Scientist: What is the target?

Colleague: A dinitrogenase iron-molybdenum cofactor biosynthesis protein, or possibly one domain of it. The binder is a nanobody.

Scientist: These are the sequences, each numbered sequentially rather than by an antibody scheme.

Target: MKIAIPMDDKTMEGDVCISFGRAPYFLFYDIETKDVVFIENSAATSQGGAGIKAAQMVVDNQVDALLTPRCGENAAEVLNAANVKIYKTSSASVQDNIAAFEEGTLPLLDEIHAGFHGHGGK

Starting nanobody: QVQLVESGGGLVQAGGSLRLSCAASGFTFSNKAMGWYRQAPGKEREFVAAIGSRSGRPYYADSVKGRFTISRDNAKNTVYLQMNSLKPEDTAVYYCAVGRGGNVRIPEDYSYWGQGTQVTVSS

Computed backbone of the complex, before any changes:
Amino acid sequence: MKIAIPMDDKTMEGDVCISFGRAPYFLFYDIETKDVVFIENSAATSQGGAGIKAAQMVVDNQVDALLTPRCGENAAEVLNAANVKIYKTSSASVQDNIAAFEEGTLPLLDEIHAGFHGHGGK
Amino acid sequence: QVQLVESGGGLVQAGGSLRLSCAASGFTFSNKAMGWYRQAPGKEREFVAAIGSRSGRPYYADSVKGRFTISRDNAKNTVYLQMNSLKPEDTAVYYCAVGRGGNVRIPEDYSYWGQGTQVTVSS
């Protein structure tokens, strides 16, 4: 299973970036192999549509899940269409969030965020 | 080759108790969250309880809080569900499941399921 996490810095000792689309980096992490890849997020400097562009980059890396504190409605639509599940991070530490994901303690972001499938906020 | 074997089901009168066991093999048990789900005839499989891997933190569906207790014994690779004050609406097949990460309340976040054990609560 491969996960994506928006990052302030390209280090495992770093923090999750609170901005999904404008995060300077993404961590791509394989839970089984423990492979670590950091990619600079070209969407971070986009004039518009940073969230959609970042979501497409995440999809192109063929991840199963995104761990993020926030995700905009349009970006979530792109991720959901590709069957990428979105979980809400519980702390700033990337390592703590990876451990919480492995333990099964992260909530789905959809439980908190009214997305397109929330249909009129119902 | 992951195996989950549920036991301890049966017929019990309302107000009675049962203890379910799930013996696990074929994976590192102490590193995996474990869950109990149930399915009544004509209904979708529903969350009952889950227990975290190393933390041992329990989670319950609202309908069973205060009546059911989940526990695990990592030395025996076994998860338990103590079911007290049973009601006819608790009648279902109870399934043990292995978490794959994410959220223990979501059935899609479980990688392996047992064959189930029948619990029948008569009124």

Where is the site?

Colleague: Mainly on the target's helix end and loop from A100 to L108, with strand residues K34, K85 and Y87 and loop residues including M1, I31 and E32. Every structure and outcome here is a computed prediction, not a lab measurement.

Scientist: The first round is N31R, in the binder's CDR1. What does it do to binding?

Colleague: Predicted binding becomes stronger. N31 has no steady contact, while arginine reaches a salt bridge with target E102. That probably outweighs its closeness to the target's positive K34 and the loss of binder N103's packing on target L106. This becomes the working design.

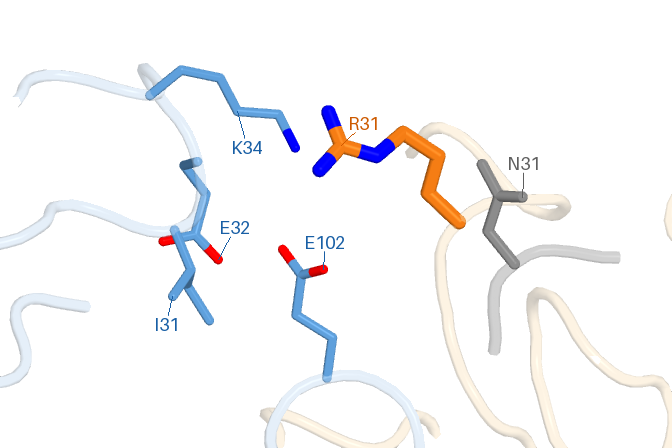
N31R near target I31, E32, K34 and E102, with the old side chain gray, the new one orange and target residues blue. Dashes in these pictures mark polar contacts in a single prediction; a bond that most other predictions lack is treated as absent in the text.

Scientist: Is D109E, in CDR3, worse than the working design?

Colleague: Yes, it is predicted to be far worse, with no reliable pose. Binder D109 forms a salt bridge with target K85, and hydrogen-bonds to and packs against target Y87. Glutamate keeps the charge, but its extra carbon may misplace it.

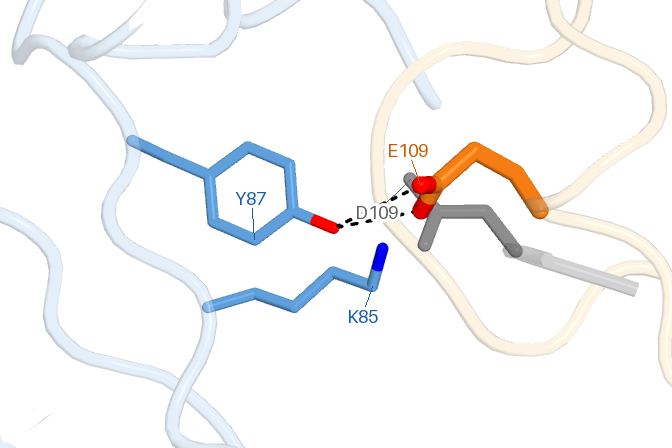
D109E beside target K85 and Y87.

Scientist: If we make S53I in CDR2 and R100Y in CDR3, do we lose affinity?

Colleague: Yes, predicted affinity falls sharply, and the placement becomes uncertain. Binder S53 hydrogen-bonds to target E103, and binder R100 rests against target M1. Both replacements are bulky, but their effects can't be separated.

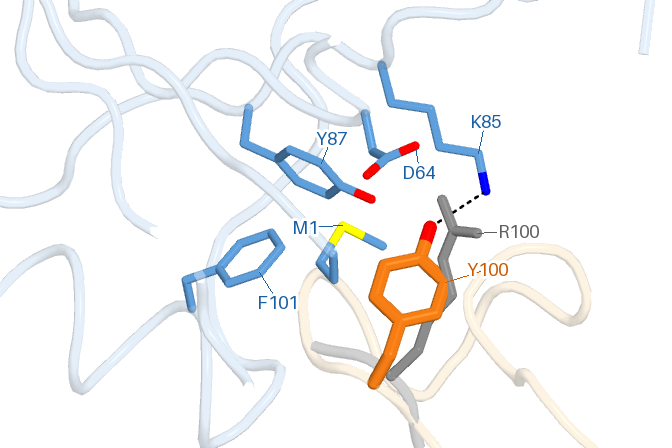
R100Y near target M1, D64, K85, Y87 and F101.

Scientist: What follows from R31T with R100M?

Colleague: Modelled binding becomes much weaker, with no dependable pose. Threonine cannot form the salt bridge to target E102, and methionine replaces the arginine against target M1. The binder loses positive charge at both positions, and either could matter.

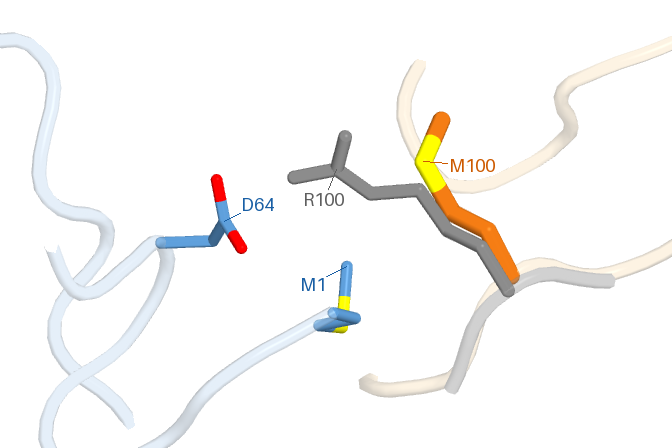
R100M near target M1 and D64.

Scientist: Does G101W, in CDR3, bind worse?

Colleague: Yes, far worse in the prediction, which finds no convincing complex. Binder G101 only grazes target F101 and E102, but light contact need not mean there is room for tryptophan.

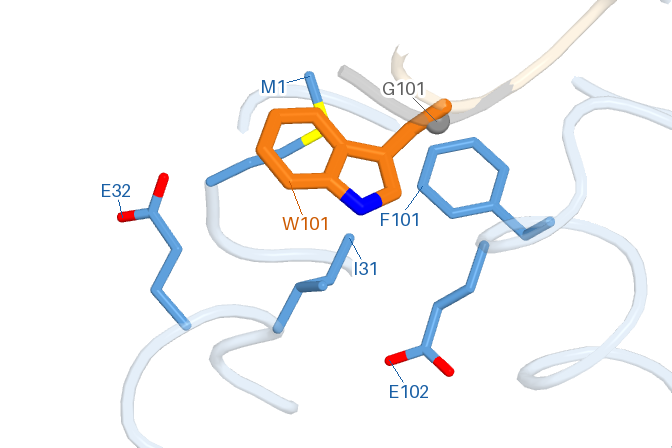
G101W among target M1, I31, E32, F101 and E102.

Scientist: Do S55G in CDR2 and E108K in CDR3 cost affinity?

Colleague: Yes, expected affinity drops steeply and the pose is unresolved. Glycine removes binder S55's side-chain hydrogen bond to target E103. Binder E108 only brushes target K85, which could repel a lysine. Either mutation may be responsible.

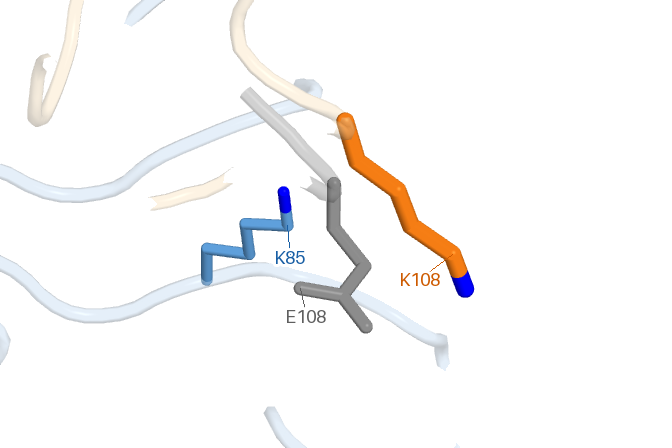
E108K beside target K85.

Scientist: How does G101M affect binding?

Colleague: It is predicted to weaken greatly, leaving no credible pose. Methionine is more flexible than tryptophan, yet probably still too large beside target F101 and E102.

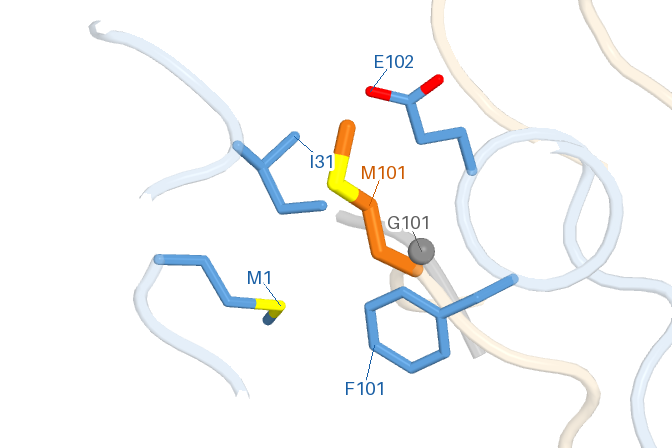
G101M among target M1, I31, F101 and E102.

Scientist: Is the variant with S53A and E108D worse?

Colleague: No, it is predicted to be better. Binder A53 loses the hydroxyl's hydrogen bond to target E103 but keeps the backbone one, while the shorter binder D108 forms a salt bridge with target K85. Binder N103 packs against target L106 again, though binder R31 loses its bridge to target E102. Neither mutation can take sole credit, and both join the working design.

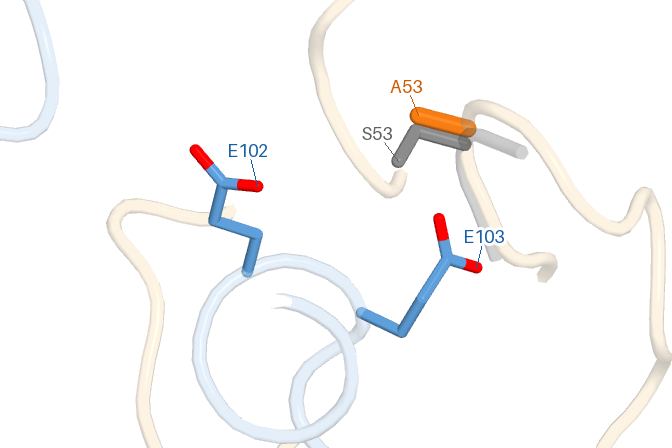
S53A beside target E102 and E103.

Scientist: If we make A33Y, in CDR1, does affinity fall?

Colleague: No, predicted affinity rises greatly. Binder A33 hardly reaches target E102 and E103, whereas tyrosine lies against both and target G104. The broad ring probably fills an empty space, outweighing the lost contact between binder Y59 and target T105. The working design keeps Y33.

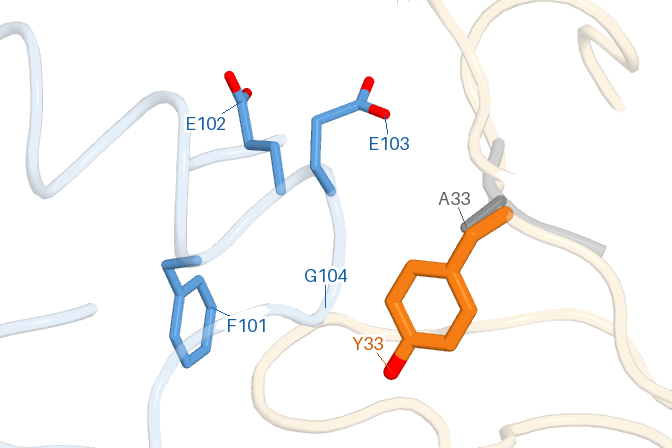
A33Y beside target F101, E102, E103 and G104.

Scientist: What consequence does Y33R have?

Colleague: Computed binding becomes much weaker, with no trustworthy pose. Arginine might seem suited to target E102 and E103, but the ring's packing against them and G104 apparently matters more than opposite charge.

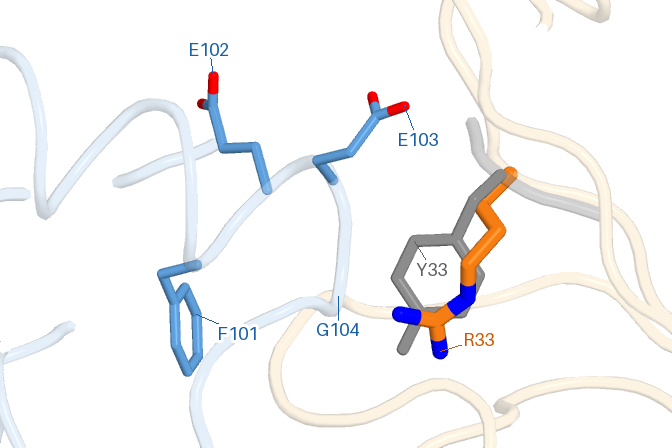
Y33R beside target F101, E102, E103 and G104.

Scientist: Is G101A worse than the working design?

Colleague: No, it is predicted to be about equivalent. The methyl packs against target F101, but binder K32 loses a salt bridge to target E32, and binder S55 its backbone hydrogen bond to target E103. A small side chain seems to fit without a net gain, so G101 stays.

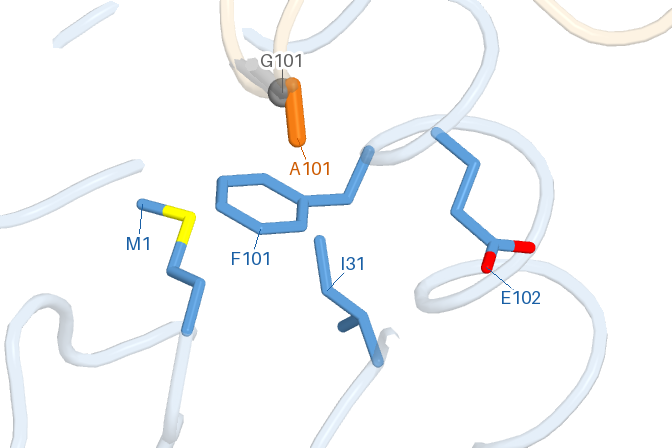
G101A among target M1, I31, F101 and E102.

Scientist: Do we lose affinity with G102W and N103Q, both in CDR3?

Colleague: Yes, predicted affinity falls heavily, and no firm pose emerges. Binder G102 makes backbone-to-backbone hydrogen bonds with target F101, T105 and L106, while binder N103 packs on L106 and hydrogen-bonds to its backbone. Enlarging either could disrupt this close fit.

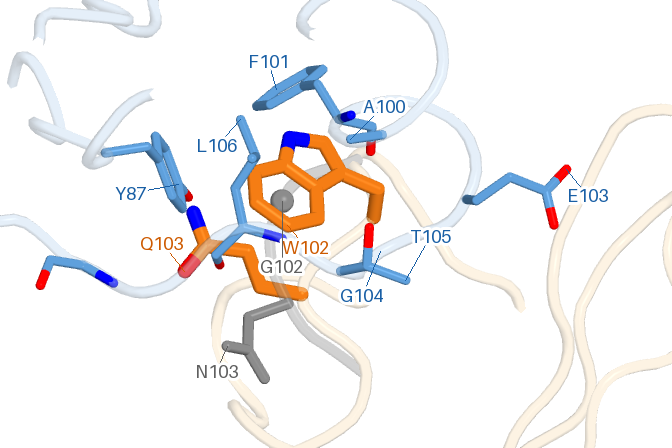
G102W and N103Q, laid onto the earlier design's pose, near target F101, G104, T105 and L106.

Scientist: What does D109N do to binding?

Colleague: Modelled binding weakens greatly and the pose becomes unreliable. Asparagine has aspartate's size but cannot form the salt bridge with target K85. Together with D109E, this suggests that both charge and length matter.

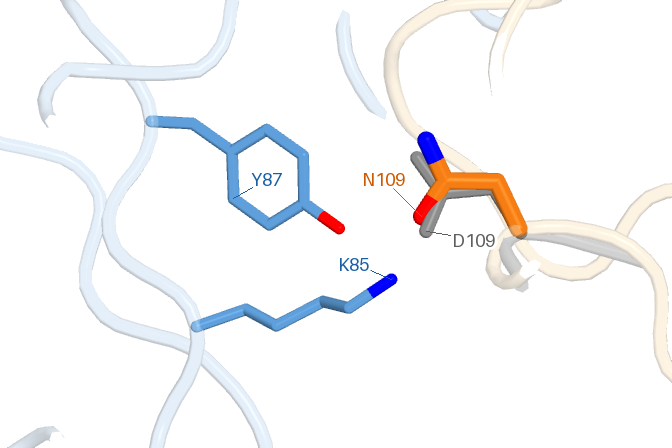
D109N, laid onto the earlier design's pose, beside target K85 and Y87.

Scientist: Is R54K, in CDR2, a worse binder?

Colleague: No, the prediction is about the same. Both residues hydrogen-bond to target E103 through the backbone, which probably explains the tolerance. The working design retains R54.

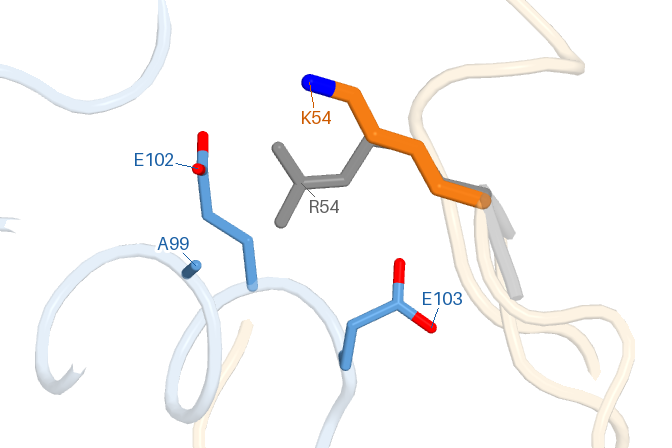
R54K near target A99, E102 and E103.

Scientist: If we make R31E and G102S, is affinity lost?

Colleague: Yes, expected affinity drops sharply, without a settled pose. Binder R31 now hydrogen-bonds to the backbone of target I31, a donor role glutamate's side chain cannot fill, even if its charge suits target K34. Serine may also crowd binder position 102's backbone bonds. The two effects aren't separable.

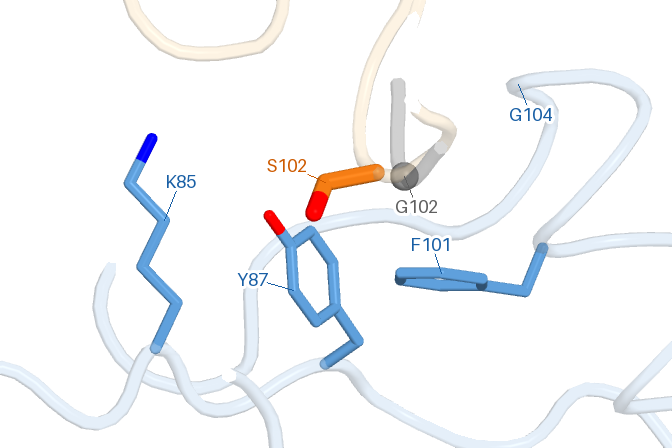
G102S, laid onto the earlier design's pose, near target K85, Y87, F101 and G104.

Scientist: How does Y33P change binding?

Colleague: Predicted binding becomes much weaker. Proline still packs against target E103 but loses E102 and G104, again suggesting that tyrosine's breadth matters.

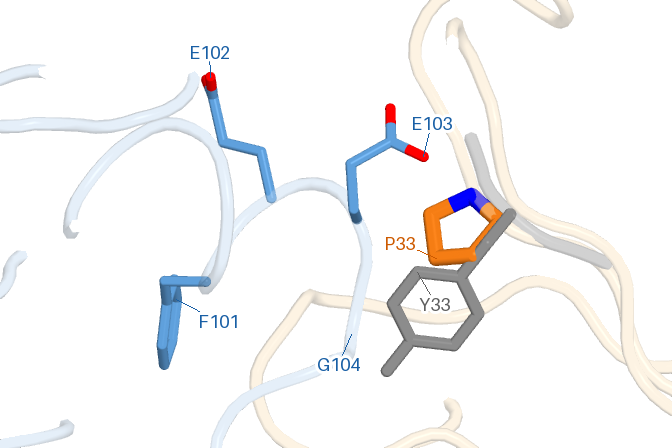
Y33P beside target F101, E102, E103 and G104.

Scientist: Is R31W worse than the working design?

Colleague: Yes, it is computed to be far worse. Tryptophan loses the hydrogen bond to target I31 and only skims target K34, while binder S55 loses its backbone bond to target E103. Removing the like-charge pairing with K34 apparently doesn't compensate.

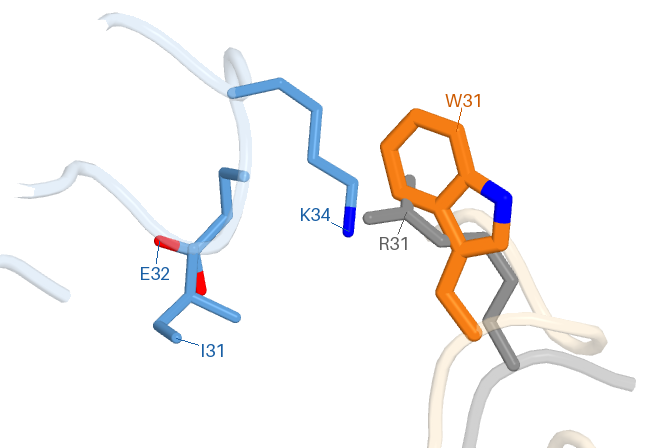
R31W near target I31, E32 and K34.

Scientist: Which design is best overall?

Colleague: The one carrying N31R, A33Y, S53A and E108D. It has a confidently modelled interface and is predicted to bind far better than the start.

Its sequence is: QVQLVESGGGLVQAGGSLRLSCAASGFTFSRKYMGWYRQAPGKEREFVAAIGARSGRPYYADSVKGRFTISRDNAKNTVYLQMNSLKPEDTAVYYCAVGRGGNVRIPDDYSYWGQGTQVTVSS

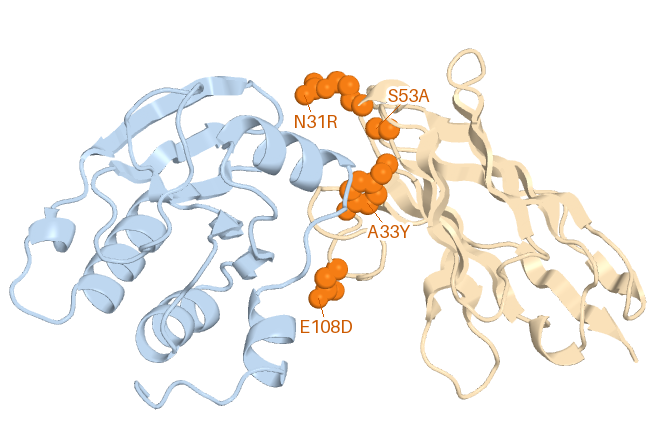
The final complex, with the target pale blue, the binder pale orange and side chains that differ from the start as orange spheres.

Scientist: So what does this target want from a binder?

Colleague: The predictions favor a close backbone fit between binder G102 to V104 and the target's F101 to L106 stretch, with CDR2 positions 53 to 55 hydrogen-bonding to target E103. On the binder, they favor tyrosine at 33 to cover target E102 to G104, aspartate at 109 for target K85 and Y87, and a long hydrogen-bond donor, arginine, at 31. Alanine at 53 and aspartate at 108 are supported only as a pair, and D108's salt bridge is absent from the final model.

Binder position 54 accepts arginine or lysine, and 101 glycine or alanine. The predictions disfavor bulk at 101, a longer or uncharged residue at 109, arginine or proline at 33, and tryptophan at 31. Keeping binder S55, R100, G102 and N103 also looks prudent, though they change only in paired mutations, so their individual importance is uncertain.